A tryptophan on a strand of the bacterial ribosomal silencing factor RsfS marks this antibody's site, along with acidic strand residues and nonpolar helix and loop surfaces. Every structure and binding outcome here comes from computation, not experiment.

The target sequence is: MNANELKTLVEHSLAELKAVDVETIDLAGKTDIADYMIVASGTSDRHLHALADKVHDDSKAAGHPPLGMEGEDSRDWVLVDLGDIIVHLMRPETRELYALEKLWSLPPTRS

The starting antibody Fv is: VH: QVQLVQSGAEVKKPGASVKVSCKAFGYSFHYYPLHWVRQAPGQGLEWVGWIQPLFDEANYAQKFQGRVTMTRDTSISTAYMELSRLRSDDTAVYYCARNKFPVSAPYIWGQGTMVTVSS VL: DIQMTQSPSSVSASVGDRVTIACRASESVSIILNWYQQRPGKAPQLLIYAASRLDSGVPSRFSGSGSGTDFTLTINSLQPEDFATYYCQQSYNGSWTFGGGTKLEIK

Backbone model:
């Protein structure tokens, strides 16, 4: 399964469990190292973990077992590492607080 | 399982440079910013900078701007910090630390590398 | 860069005491403030992020509060393993600056 097919699988997995505000960032032209970053929101602690488990299980079943997960004990953020794709799952308020630029860029500077 | 292993202690003379390495194990190196933090003997923590391996982008604390360079080699999951024009007050333990999302904070720490600058 | 000022620089306390440590930012950092514990000879460990959120595995006797420029770490019912140095750190803007530290010593 290539990275584009895996991206589509993950997007479908998230949609099946009604993830909110799914955003897929195509990293072409920004780096040659990874293909996609996917950000989505869940409406509760339980919803976040259900989304993470769905992405994990579907990717594994498709022959791409995740390299890891972080934030399994967290109430507001979970990460699923698929190698060429990283999936960030956050509560909406956490997503607003930390802004997308901070997730993919180094600390903001005034100069 | 997640682990950062740093290069060994260095003794340098004033005016020299030092390059500290940090090899990552147990995670996808390119997706996590890596912080560099130092601590002079008996002193507090000082953030030196970080690198985002995915984009090969680094940002440095103002104090170190112009003297520090942070690089990485994703093929061997290794980050480097080079500090030039060393002074005696650069004597410190230098840590690398993997970021914690979403907070952008040092989280998984290497063992530290002692850099001693003396004549 | 945003300056982080901790007070006091050291505290002597007994097991069972309640201890409060303050951190002040030179400009607002919203709630994007973290607390670290460092035991002698060890790397620092994250305790609290986003001013009040405990990291996984951190005992509930630790709590954080504050927003903007003024923040507090509180340790209720101090335990022997809590004698360490504590640092605040902002990750809101500019360099990700640490406070000067507060050493918590056994009385």
């Amino acid at each position: 399964m290539n990275a584009n097919e895996l991206k589509t699988l993950v997007e479908h997995s998230l949609a099946e469990l009604k993830a909110v505000d799914v955003e897929t960032i195509d990293l072409a032209g920004k780096t040659d190292i990874a293909d996609y970053m996917i950000v989505a929101s869940g409406t509760s602690d339980r919803h976040l973990h259900a989304l993470a488990d769905k992405v994990h299980d579907d990717s594994k079943a498709a022959g791409h077992p995740p390299l890891g997960m972080e934030g399994e004990d967290s109430r507001d953020w979970v990460l699923v590492d698929l190698g060429d794709i990283i999936v960030h799952l956050m509560r909406p308020e956490t997503r607003e607080l930390y802004a997308l630029e901070k997730l993919w860029s180094l600390p903001p500077t005034r100069s | 399982q997640v682990q950062l292993v740093q290069s060994g202690a260095e003794v340098k003379k004033p005016g020299a440079s030092v390059k500290v390495s940090c090899k990552a194990f147990g995670y996808s190196f390119h997706y996590y910013p890596l912080h560099w933090v130092r601590q002079a003997p008996g002193q507090g923590l000082e953030w030196v900078g970080w690198i985002q391996p995915l984009f090969d982008e680094a940002n440095y604390a103002q104090k170190f701007q112009g003297r520090v360079t942070m690089t990485r080699d994703t093929s061997i999951s290794t980050a480097y910090m080079e500090l030039s024009r060393l002074r005696s007050d650069d004597t410190a333990v230098y840590y690398c630390a993997r970021n914690k999302f979403p907070v952008s904070a040092p989280y998984i720490w290497g063992q530290g590398t002692m850099v001693t600058v003396s004549s | 860069d945003i300056q982080m000022t901790q007070s006091p620089s050291s505290v002597s306390a007994s097991v069972g005491d309640r201890v409060t440590i303050a951190c002040r930012a030179s400009e607002s950092v919203s709630i994007i403030l973290n607390w670290y514990q460092q035991r002698p000879g060890k790397a620092p460990q994250l305790l609290i992020y986003a001013a009040s959120r405990l990291d996984s595995g951190v005992p509930s006797r630790f709590s954080g509060s504050g927003s903007g420029t003024d923040f507090t770490l509180t340790i209720n019912s101090l335990q022997p393993e809590d004698f360490a140095t504590y640092y605040c750190q902002q990750s809101y803007n500019g360099s990700w600056t640490f406070g000067g530290g507060t050493k918590l010593e056994i009385k």

Numbering is sequential along each chain. Antibody residues are marked heavy or light, and unmarked residues belong to the target. Each mutant is made from the incumbent, the best design so far.

Does heavy E57D with light I31N improve on the starting design? Heavy Glu57 in CDR-H2 grazes Leu106, and light Ile31 in CDR-L1 rests on Leu97. No, it is a predicted step backward. The pose shifts, heavy Asp57 has no lasting contact, and light Asn31 only brushes Leu97. A polar amide is probably a poor partner for that leucine, though either mutation could be responsible.

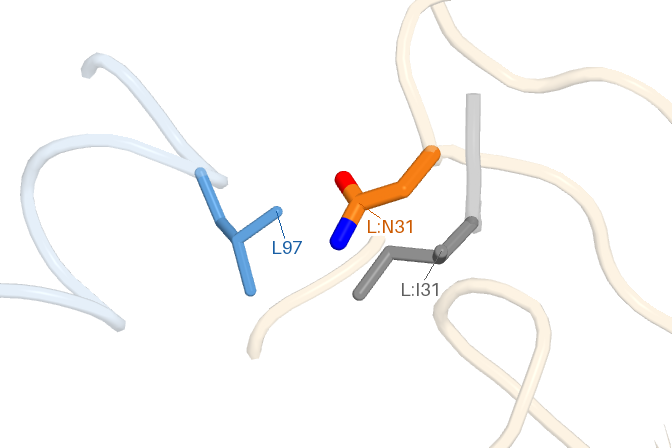
Light I31N is shown beside Leu97, with the old side chain gray, the new one orange and the target blue. Dashes in these pictures mark polar contacts in a single prediction; the description keeps to bonds found in a majority of the models.

How does the heavy I51F, L54N and E57I mutant compare? Within CDR-H2, heavy Leu54 lies against Thr31 and Ile33, its backbone hydrogen-bonded to Thr31, while heavy Glu57 grazes Leu106 and heavy Ile51 has no steady partner. It is predicted to bind far more weakly. No reliable pose emerges, so lost nonpolar packing on the target loop is only a possible cause.

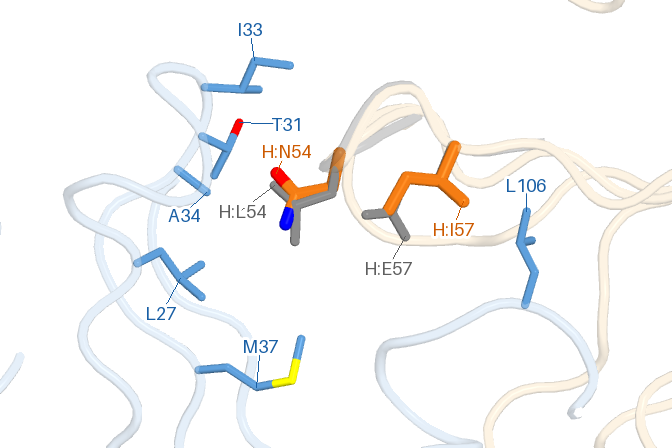
Heavy L54N and E57I are laid onto the incumbent's pose near Thr31, Ile33 and Leu106.

What is the outcome of heavy Y31K and L54V with light G94P? Heavy Tyr31 in CDR-H1 meets Ala34, Gly83, Ile85 and Ile86 and hydrogen-bonds to the backbone from Gly83 to Ile86. Heavy Leu54 covers Thr31 and Ile33, and light Gly94 in CDR-L3 skims Pro107 and Pro108. A large reduction in binding is predicted. The antibody cannot be placed with confidence, perhaps because well-packed side chains are replaced together.

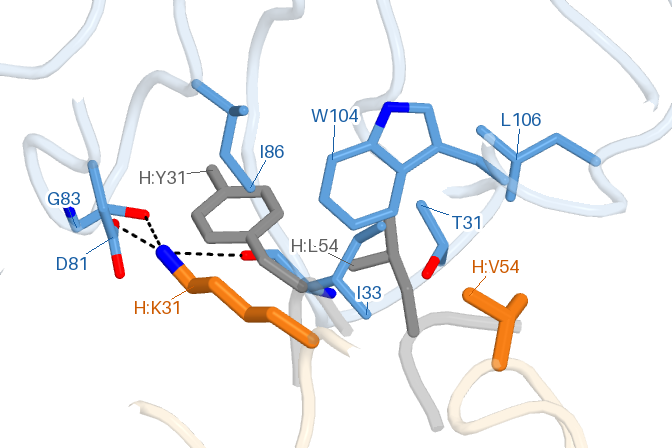
Heavy Y31K and L54V appear with target Thr31, Ile33, Asp81 and Ile86.

Are heavy S28D, Y31F and F55P an improvement? Heavy Ser28 in CDR-H1 hydrogen-bonds to Asp81, heavy Tyr31 lies along Gly83 to Ile86, and heavy Phe55 in CDR-H2 nestles among Leu27, Lys30, Thr31 and Trp104. No, modelled binding falls steeply, and the pose is uncertain. Proline removes a broad aromatic surface and aspartate may repel Asp81, but neither effect is isolated.

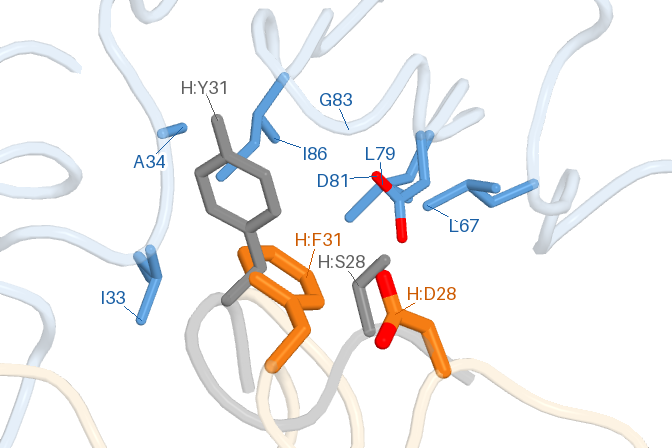
Heavy Y31F and S28D appear with Asp81, Gly83 and Ile86.

How does the heavy L54N, F55Y and R98N mutant bind? Heavy Leu54 and Phe55 cover the target loop around Thr31, and heavy Arg98 in CDR-H3 forms a salt bridge with Glu70. It is expected to bind much more weakly than the incumbent. With no dependable pose, added polarity against the loop and loss of the charge pair both remain plausible causes.

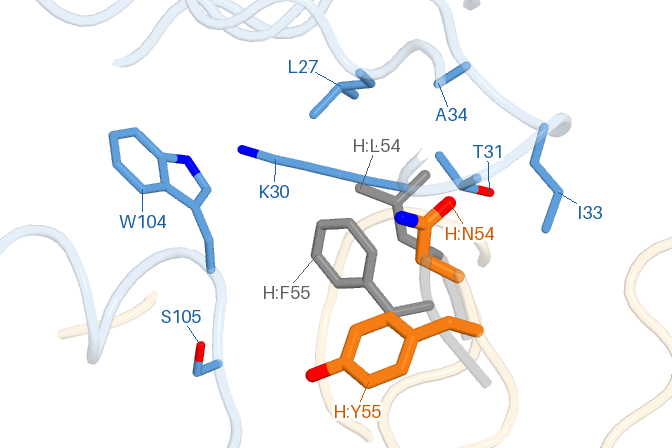
Heavy L54N and F55Y are overlaid on the incumbent's pose beside target Leu27, Thr31, Ile33 and Trp104.

What comes of heavy P53A with light E27K? Heavy Pro53 in CDR-H2 just reaches Ile33, and light Glu27 in CDR-L1 has no stable contact. Predicted binding declines. The replacements engage the target no differently, but the pose moves: heavy Tyr31 leaves Ala34 for Leu79 and Asp81, and heavy Ser28 loses a hydrogen bond to Asp81. Contacts at the mutated positions do not explain the decline.

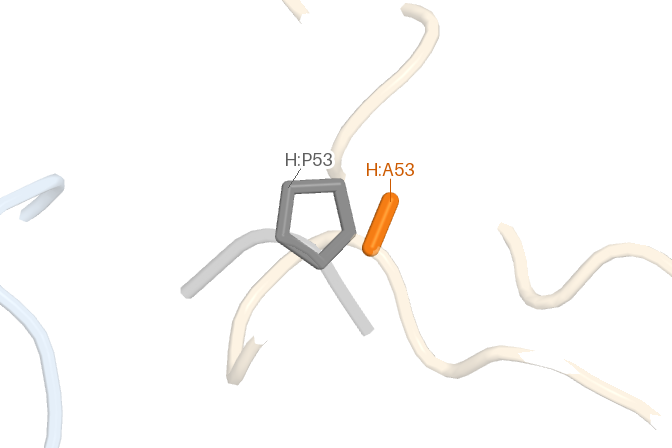
Heavy P53A is shown with no target residue close enough to draw.

Do heavy H30Q and Y31F improve on the incumbent? In CDR-H1, heavy His30 leans on Ile33, and heavy Tyr31 hydrogen-bonds to the backbone from Gly83 to Ile86. No, the prediction puts them on par. Heavy Gln30 still meets Ile33, and heavy Phe31 keeps the ring's packing without the hydrogen bonds, suggesting that the hydroxyl adds little in this pose.

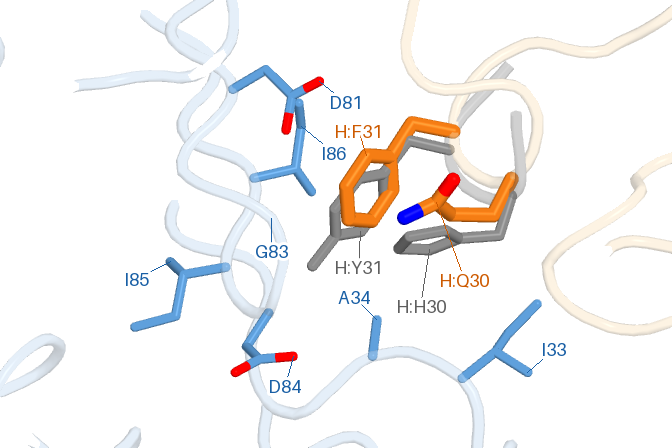
Heavy Y31F and H30Q appear with Ile33, Ala34 and Gly83 through Ile86.

How does heavy Y32R with light G94P compare? Heavy Tyr32 in CDR-H1 presses against Glu70 and Leu79, while light Gly94 skims Pro107 and Pro108. Computed binding is weaker. Heavy Arg32 gains a salt bridge to Glu70 but gives up the ring's packing, light Pro94 has no steady contact, and heavy framework Thr74 leaves Ile33. The charge pair may not repay those losses.

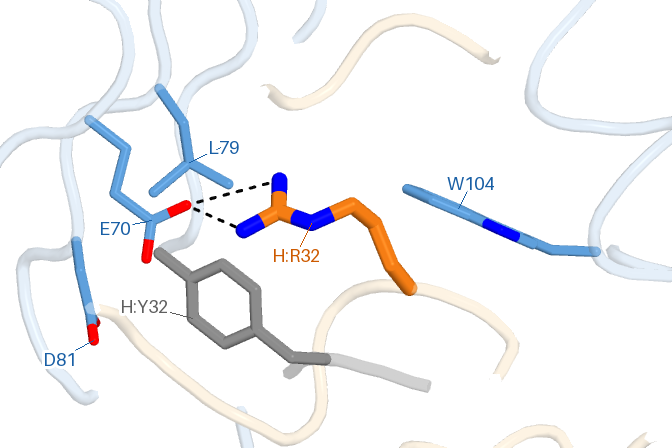
Heavy Y32R appears with Glu70, Leu79, Asp81 and Trp104.

What is the outcome of heavy P53I, N99D and S104H? Heavy Pro53 grazes Ile33, while in CDR-H3 heavy Asn99 has no steady partner and heavy Ser104 brushes Lys102. A large improvement is predicted, and this mutant becomes the incumbent. Heavy His104 lightly touches Tyr98, Leu100 and Leu103, heavy Ile53 still grazes Ile33, and heavy Asp99 has no lasting contact. The pose shifts, bringing heavy Tyr31 to Glu70, Leu79 and Asp81. Histidine may fit the helical surface better, but such faint contacts hardly explain the gain, and heavy Tyr31 moves similarly in mutants that fare worse.

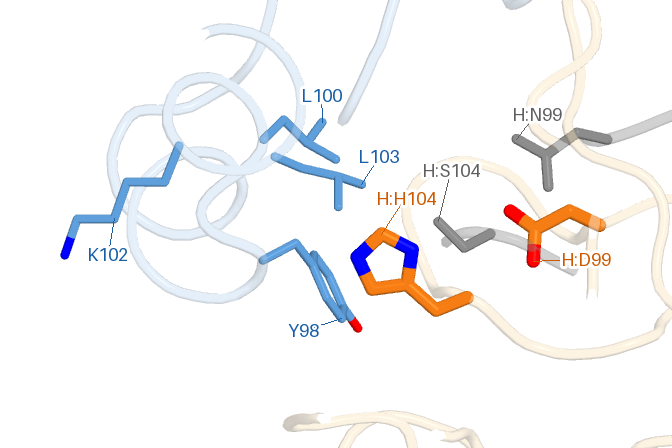
Heavy S104H and N99D appear with target Tyr98, Leu100, Lys102 and Leu103.

Is heavy E57Y with light A50M an improvement? Heavy Glu57 now grazes Pro108, and light Ala50 in CDR-L2 just reaches Tyr98. No, modelled binding is about level. The larger side chains settle against those same partners, so extra packing at these spots seems to bring little net benefit.

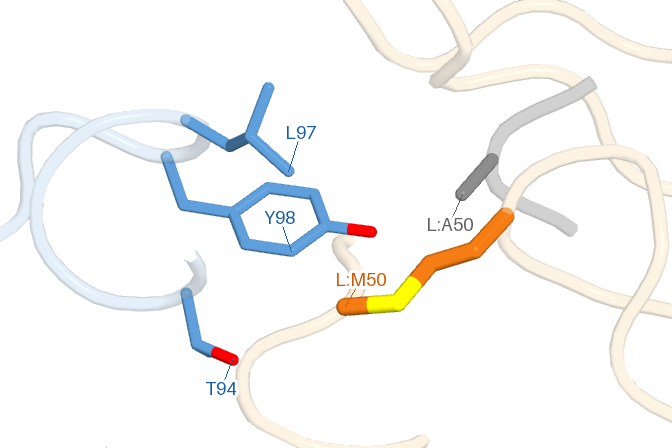
Light A50M appears with target Thr94, Leu97 and Tyr98.

How does the heavy L54F, F101P and H104G mutant bind? Heavy Leu54 contacts Thr31, Ile33 and Ile86. In CDR-H3, heavy Phe101 sits among Trp77, His88, Leu100 and Trp104, and heavy His104 brushes Tyr98, Leu100 and Leu103. It is predicted to bind far more weakly. In a shifted pose, heavy Phe54 adds Leu27 and Met37, but heavy Pro101 keeps only Trp77 and heavy Gly104 loses contact. The CDR-H3 losses probably outweigh the added packing.

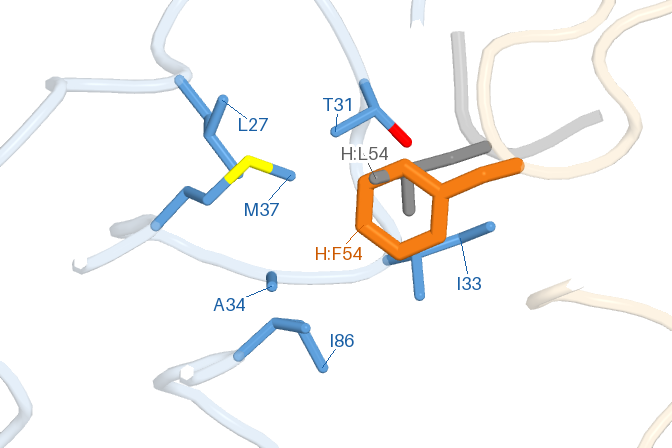
Heavy L54F appears with target Leu27, Thr31, Ile33, Met37 and Ile86.

What follows from heavy Y31K and P102V? Heavy Tyr31 lies against Glu70, Leu79 and Asp81, hydrogen-bonding to the last, and heavy Pro102 in CDR-H3 fits against Trp77, Tyr98 and Leu100. Expected binding drops sharply, with no trustworthy pose. Lysine might seem suited to the acidic residues, but it removes a ring, and valine may disturb a loop shape that proline supports.

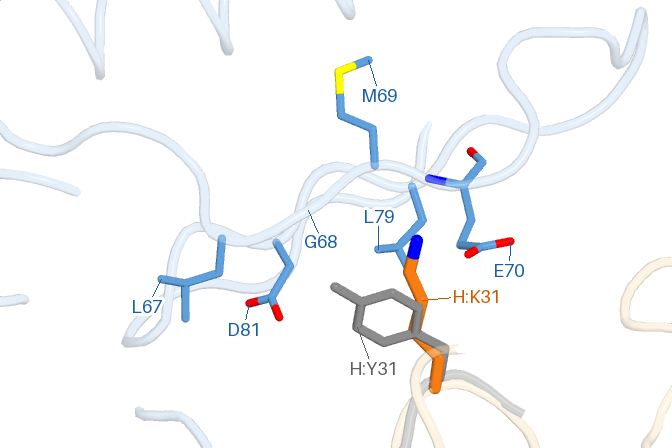
Heavy Y31K is laid onto the incumbent's pose near Glu70, Leu79 and Asp81.

Do heavy Y31F, L54F and F101P improve binding? Heavy Tyr31 touches Glu70, Leu79 and Asp81, heavy Leu54 covers Thr31, Ile33 and Ile86, and heavy Phe101 meets Trp77, His88, Leu100 and Trp104. No, the computed result is on par. Heavy Phe31 contacts Leu79, Asp81 and Ile86, heavy Phe54 again adds Leu27 and Met37, and heavy Pro101 retains only Trp77. Gains and losses may cancel. Since heavy L54F and F101P fare far worse alongside H104G, heavy His104 probably matters, although the two mutants also differ at heavy position 31.

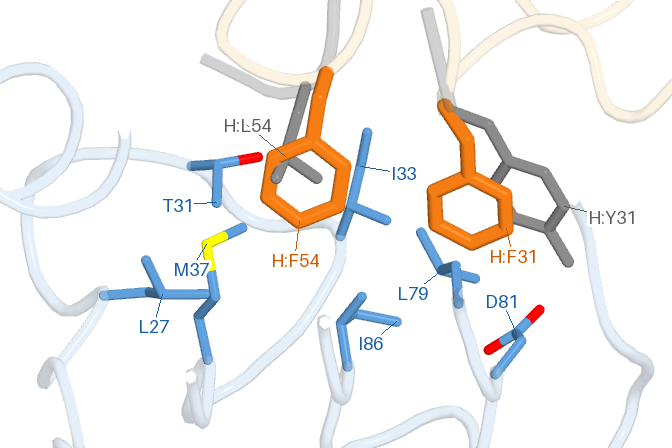
Heavy L54F and Y31F appear with Leu27, Ile33, Met37, Leu79 and Asp81.

How does heavy P102N with light Y49L and A50V compare? Heavy Pro102 rests on Trp77, Tyr98 and Leu100, light framework Tyr49 skims Asp76 and Tyr98, and light Ala50 grazes Tyr98. Modelled binding is much weaker. The pose moves, heavy Asn102 holds only Trp77, and the light replacements make just glancing contacts. A polar, more flexible residue probably suits this nonpolar patch less than proline, though the light mutations may contribute.

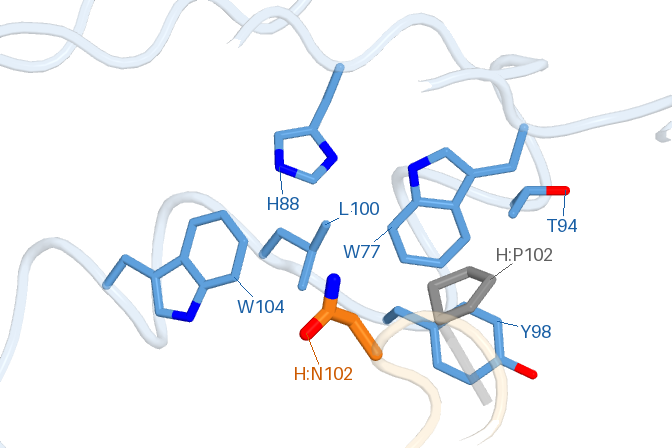
Heavy P102N appears with target Trp77, Tyr98 and Leu100.

What is the outcome of heavy Y31R with light I32A? Heavy Tyr31 contacts Glu70, Leu79 and Asp81, and light Ile32 in CDR-L1 lies on Leu97 and Tyr98. An improvement is predicted, and both mutations join the incumbent. Heavy Arg31 stretches along Gly68 and Leu79 and forms salt bridges with Glu70 and Asp81. Light Ala32 keeps only Leu97, which light Tyr92 now also touches. Heavy His104 gains a hydrogen bond to the Tyr98 backbone, and heavy His30 gains one to Asp81. Arginine's broad guanidinium group may span the acids better than lysine could, while alanine may make room near Tyr98. Neither mutation is tested alone.

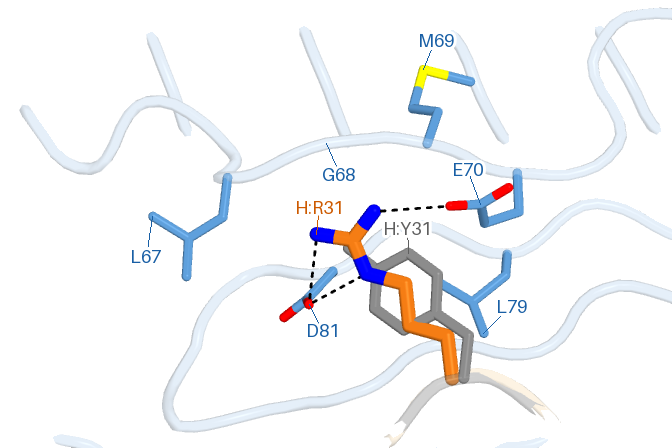
Heavy Y31R appears with Gly68, Glu70, Leu79 and Asp81.

The best design overall carries heavy Y31R, P53I, N99D and S104H with light I32A. Its modelled interface is confident, and it is predicted to bind far better than the start.

Its sequence is: VH: QVQLVQSGAEVKKPGASVKVSCKAFGYSFHRYPLHWVRQAPGQGLEWVGWIQILFDEANYAQKFQGRVTMTRDTSISTAYMELSRLRSDDTAVYYCARDKFPVHAPYIWGQGTMVTVSS VL: DIQMTQSPSSVSASVGDRVTIACRASESVSIALNWYQQRPGKAPQLLIYAASRLDSGVPSRFSGSGSGTDFTLTINSLQPEDFATYYCQQSYNGSWTFGGGTKLEIK

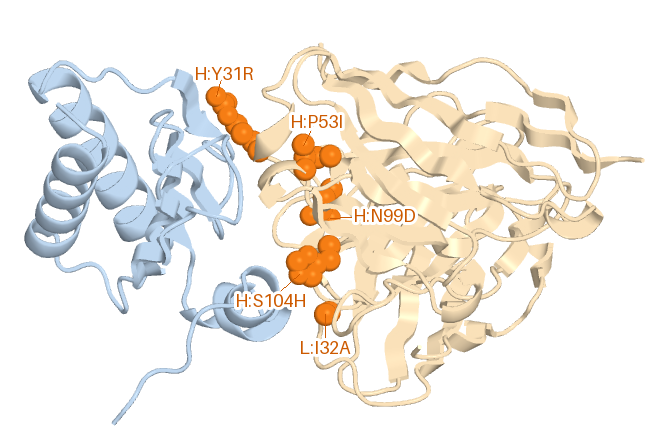
The final complex shows the target in pale blue and the antibody in pale orange, with side chains changed from the start as orange spheres.

What does RsfS want from a binder? At acidic Glu70 and Asp81, the predictions favor heavy Arg31, beside an aromatic heavy Tyr32 that reaches Trp77. Around target Leu27, Thr31 and Ile33, they favor bulky nonpolar side chains at heavy positions 54 and 55. Trp77 and the neighboring helical surface take heavy Phe101, Pro102, Val103 and His104, although proline at heavy 101 is tolerated in one combination. Nonpolar light Ile31 and Ala32 cover Leu97. Heavy Ile53 and Asp99 accompany the largest gain without a clear role.

The predictions disfavor mutants that put asparagine against nonpolar patches, lysine at heavy 31, arginine at heavy 32, proline at heavy 55 or glycine at heavy 104, and those that replace heavy Pro102. Because every mutant combines mutations, each of these preferences remains an inference.